The target is a haloacid dehalogenase from Bacillota.

Target sequence: MRLQSAIFTLGDTLFTPDGAAREGLDKALSLFKMEGVWLGAVTAFSAEDAQKALEKAGLHSYFRFVLTESVALCKADSGTMFERAMKRLHSQKDDTIVFSGSLAAIQNAKDAGFRTVAVQGSAGAADWSTMQQLATQSLAQYSELLADSV

Starting minibinder sequence: PSDEEIKRLQRLALEKYSPEFAKFVEEKRKEPRYAGKSLEELFELFIDEHPDYMEEFAREYEAQ

All structures and effects on binding here are computational predictions, not measurements.

## Mutant 1: L9F

L9F was predicted to be very harmful. In the parent sequence, L9 on the binder's first helix lay against target S70. The mutant could not be placed on the target with confidence, so its new contacts were unknown. A rigid aromatic ring may have needed more room than the leucine it replaced.

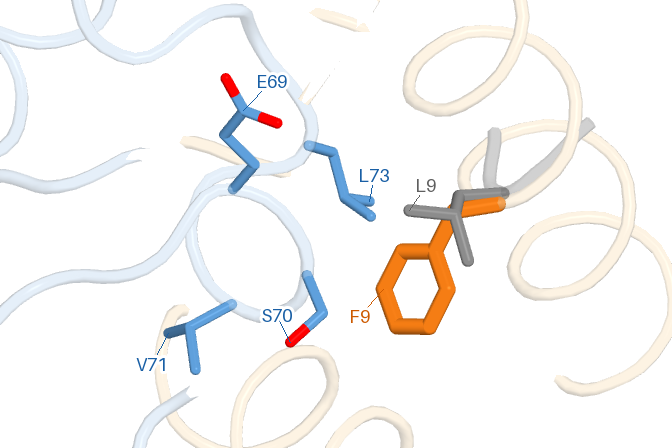
L9F laid onto the parent's pose near target E69, S70, V71 and L73, with the old side chain gray, the new one orange and target residues blue. Each close-up shows one of several predicted models, with close polar atoms joined by dashes; the text goes by what most predictions agree on, which may be fewer bonds.

## Mutant 2: D48E+E62L

With D48E+E62L, the binder was predicted to bind much worse. Its D48, on the second helix, had formed salt bridges with target R84 and K87, and its E62, on the third, had hydrogen-bonded to target S70. Glutamate kept the charge at 48 but extended its reach, while leucine could not make a side-chain hydrogen bond. No reliable pose emerged, and either swap could have been responsible.

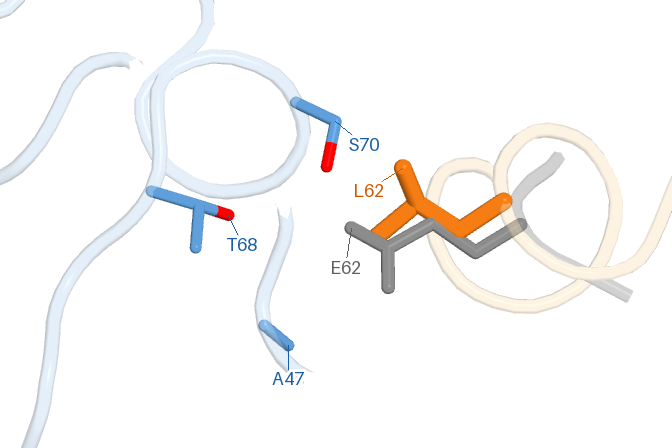
E62L overlaid on the parent's pose, with target A47, T68 and S70.

## Mutant 3: E44L

The prediction for E44L was much worse binding. E44, on the binder's second helix, had held target R84 through both a salt bridge and a backbone hydrogen bond. Leucine removed the negative charge, and the complex became uncertain. That suggested the charge pairing with this arginine mattered.

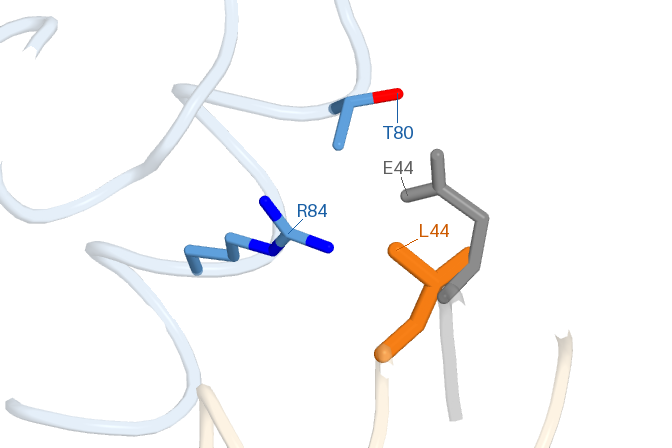
E44L with target T80 and R84.

## Mutant 4: D3L

D3L was predicted to be harmless, though no improvement, and the parent sequence was kept. D3, early in the binder's first helix, had only grazed target K75, and leucine found no lasting partner. Elsewhere, binder Q10 gained packing against target L73. Position 3 seemed to contribute little in this background.

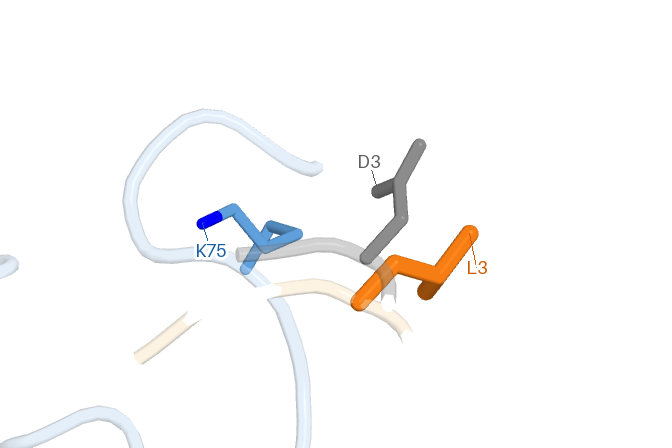
D3L with target K75.

## Mutant 5: I47Y+E62R

I47Y+E62R was predicted to bind far worse than the parent sequence. I47, on the binder's second helix, had rested against target L73 and R84, and E62 had hydrogen-bonded to target S70. The swaps put a large polar ring in place of a compact hydrophobic group and reversed the charge at 62. With no dependable pose, their effects could not be separated.

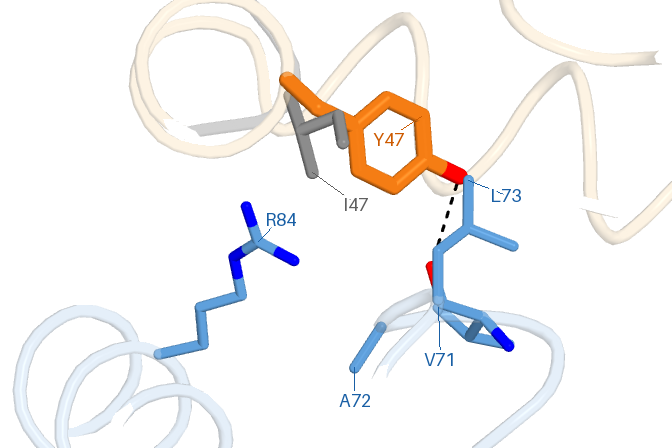
I47Y with target V71, A72, L73 and R84.

## Mutant 6: D3E+L9F

Pairing D3E+L9F was predicted to be strongly harmful, and left the binder's placement unresolved. The first swap lengthened an acid that had scarcely reached target K75, and the second enlarged the side chain next to target S70. L9F had produced a large drop alone, so it was the likelier cause.

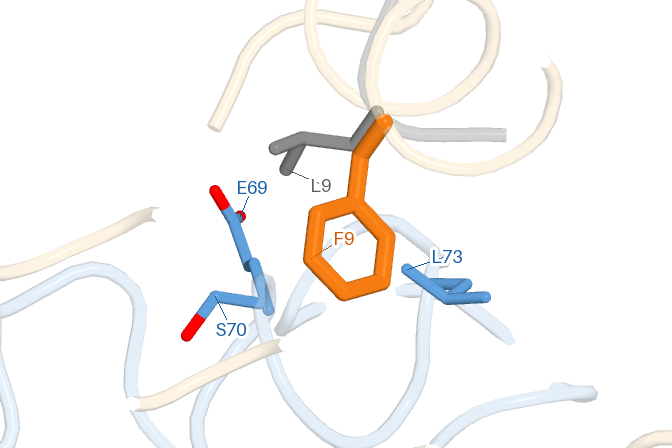
L9F superimposed on the parent's pose, with target E69, S70 and L73.

## Mutant 7: L9K+E55P

Predicted binding was much worse with L9K+E55P. Lysine brought a charge to the spot where binder L9 had met target S70. E55, on the binder's third helix, had packed against target V71 and formed a salt bridge with R88. Proline removed that acid and, lacking a backbone amide hydrogen, may also have distorted the helix. No trustworthy pose was available to distinguish these explanations.

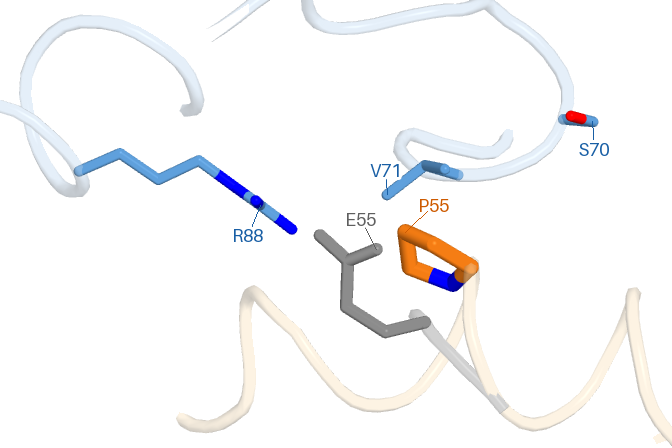
E55P laid onto the parent's pose, with target S70, V71 and R88.

## Mutant 8: M54I

The swap M54I was predicted to be very harmful. M54, on the binder's third helix, had leaned on target V71, whereas the mutant had no well-defined position on the target. Both side chains are hydrophobic, which pointed to shape. Isoleucine branches right beside the backbone and is shorter, so it may have crowded its neighbours or failed to reach the target.

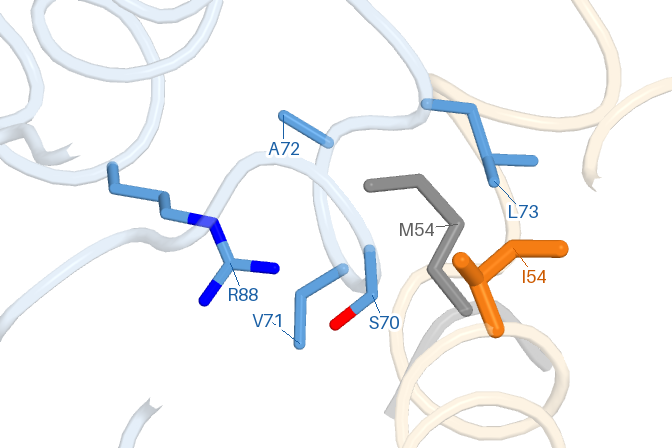
M54I with target S70, V71, A72, L73 and R88.

## Mutant 9: D3Q+I47D

D3Q+I47D gave a binder predicted to bind far worse, with no credible docking arrangement. Glutamine neutralized a residue that had only brushed target K75. Aspartate replaced the isoleucine that had covered target L73 and R84, and although an acid might suit the arginine, it is a poor partner for leucine. Since position 3 had tolerated losing its charge before, I47D was the stronger suspect.

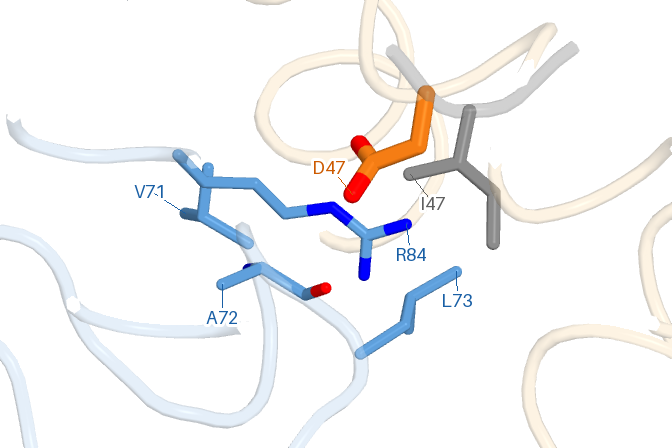
I47D overlaid on the parent's pose, with target V71, A72, L73 and R84.

## Mutant 10: I47Y

On its own, I47Y was predicted to be harmful. The pose was again uncertain, and tyrosine may have been too bulky or polar for isoleucine's place against target L73 and R84. The drop was smaller than with I47Y+E62R, suggesting that the arginine at binder position 62 had added a cost of its own.

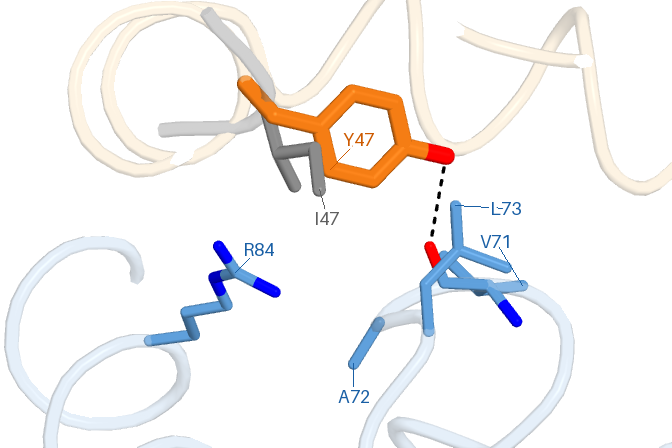
I47Y beside target V71, A72, L73 and R84.

## Mutant 11: D3T+L9F

Much worse binding was predicted for D3T+L9F. Threonine replaced the binder's marginal contact with target K75, and phenylalanine again replaced the leucine at target S70. No convincing complex formed in the prediction. L9F had now fared badly with aspartate, glutamate or threonine at position 3, which pointed to the ring as the shared problem.

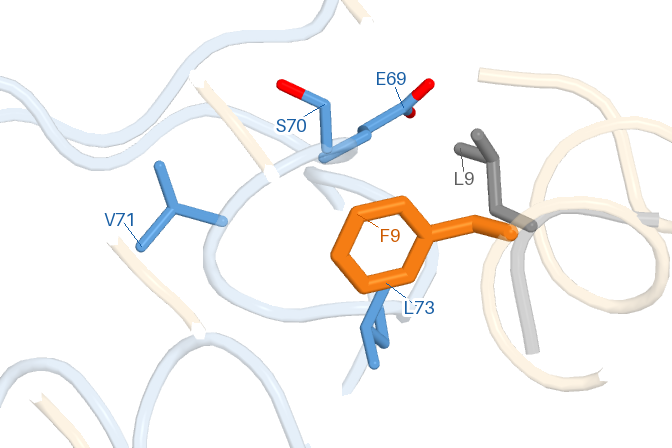
L9F superimposed on the parent's pose, with target E69, S70, V71 and L73.

## Mutant 12: M54F

M54F was predicted to be helpful and became the parent sequence. Where methionine had touched target V71, phenylalanine packed against target L73. Binder F57 lost its own contact with L73, while binder Q10 gained packing on L73 and D48 on target K87.

A flat hydrophobic ring is a good partner for a leucine side chain. Set beside M54I, this result suggested that position 54 needed reach and a suitable shape as well as hydrophobicity.

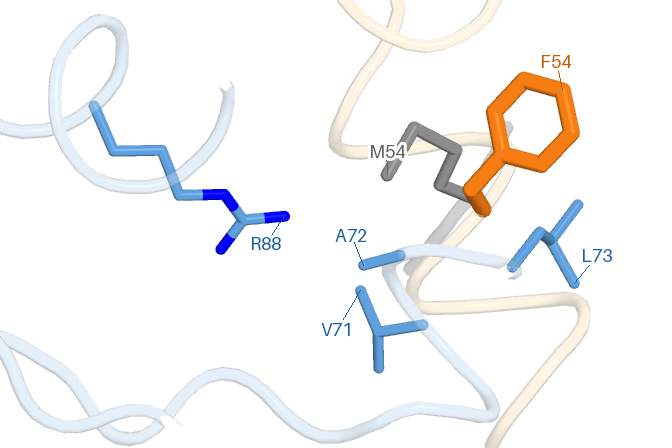
M54F with target V71, A72, L73 and R88.

## Mutant 13: D3E+Q10R

Added to M54F, D3E+Q10R was predicted to bind better, and both swaps were carried forward. In the parent sequence, binder D3 by now formed a salt bridge with target K75, and E3 packed against that lysine instead. On the same helix, R10 kept glutamine's hydrogen bond to the target L73 backbone and its packing on that residue. Binder D48 also gained packing against target R84.

Arginine can both donate hydrogen bonds and pack along its long stem, but here it also brought a positive charge close to target R84. The contacts did not clearly explain the gain, and neither swap could be credited alone.

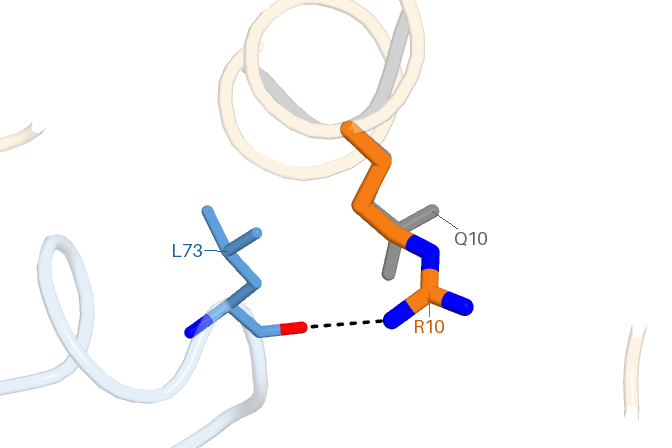
Q10R with target L73.

## Mutant 14: P1M+E26K

P1M+E26K was predicted to be helpful, and this mutant became the new parent sequence. P1, in the loop at the binder's N-terminus, had packed on target E69 and made a backbone hydrogen bond with K75. M1 kept both, adding a backbone hydrogen bond with E69 and packing against S70. Position 26, on the binder's first helix, had no persistent target contact before or after.

The more flexible methionine may have let the terminus settle closer to the target. An indirect contribution from E26K could not be excluded.

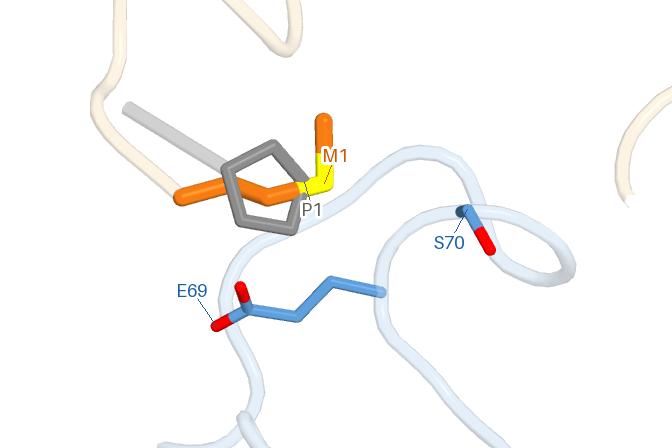
P1M with target E69 and S70.

## Mutant 15: R10W+A58Y

The combination R10W+A58Y was predicted to bind much worse. Binder R10 had hydrogen-bonded to the target L73 backbone and packed on that residue, while the small A58, on the third helix, had sat against target S70 and V71. Two large rings may have overfilled these close contacts, but the pose was too uncertain to show whether one or both did.

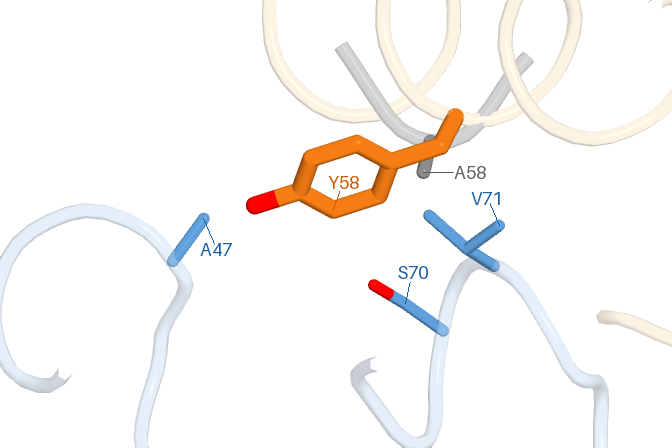
A58Y with target A47, S70 and V71.

## Mutant 16: D48Q+A58W

D48Q+A58W was predicted to be highly harmful, and the binder lost its well-defined placement. Glutamine removed the charge behind D48's salt bridges with target R84 and K87. Tryptophan put the largest side chain where alanine had fitted against target S70 and V71. Both mutants with a ring at 58 had fared badly, consistent with limited room, although each carried a second swap.

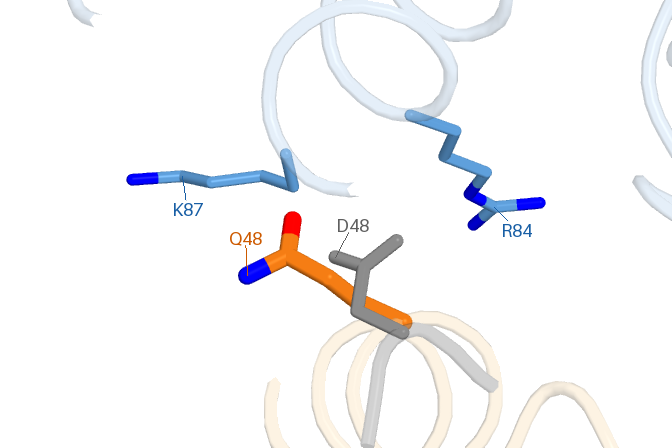
D48Q with target R84 and K87.

## Mutant 17: I6V+R10S

With I6V+R10S, the binder was predicted to bind worse, so the parent sequence stayed. I6, on the binder's first helix, had packed against target L73, C74 and K75, but valine reached only the first two. Serine at 10 lost the hydrogen bond to the L73 backbone and made only glancing contact with that residue. Both shorter side chains left this target loop less covered, a plausible reason for the loss.

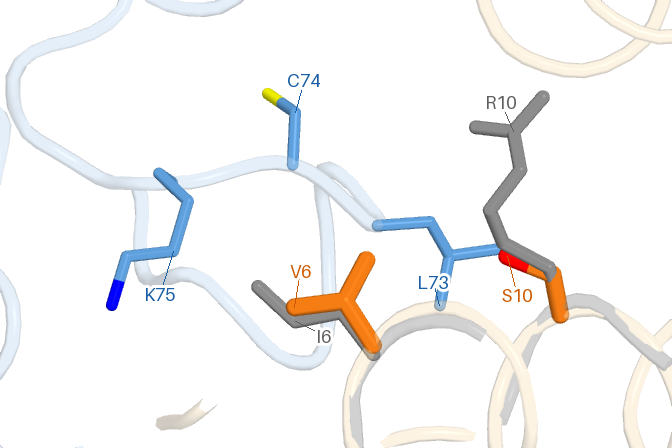
I6V+R10S with target L73, C74 and K75.

## The resulting design

The best design was mutant 14, carrying P1M+D3E+Q10R+E26K+M54F. It had a confidently modelled interface and was predicted to bind far better than the starting sequence.

Final sequence: MSEEEIKRLRRLALEKYSPEFAKFVKEKRKEPRYAGKSLEELFELFIDEHPDYFEEFAREYEAQ

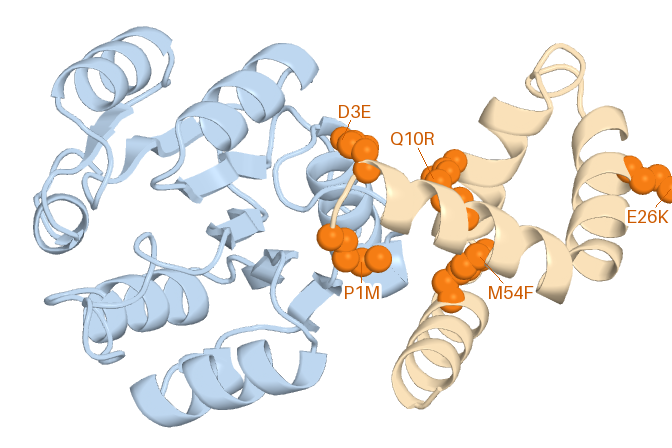
The whole final complex, with the target pale blue, the binder pale orange and side chains that differ from the start as orange spheres.

## What the target wants from a binder

The predictions favored a snug, largely hydrophobic cover over target L73, supplied by binder I6, L9, R10, I47 and F54. Position 54 did best with an aromatic ring, while 9 and 47 did best with their original aliphatic side chains. Position 10 appeared to suit a long side chain able to hydrogen-bond to the L73 backbone.

They also favored acids facing the target's basic helix: binder E44 and D48 at R84, D48 at K87, and E55 at R88. The evidence was most direct for E44, the only one of these changed alone. Against target S70 and V71, the best design kept a small A58, with E62 hydrogen-bonding to S70. Binder M1 and E3 extended the contact over target E69 and K75, although position 3 had also tolerated leucine.

The single swaps argued against phenylalanine at 9, leucine at 44, tyrosine at 47 and isoleucine at 54. Less firmly, the paired swaps argued against rings at 10 or 58, shorter side chains at 6 and 10, charges at 9 or 47, proline at 55, and replacing D48 or E62.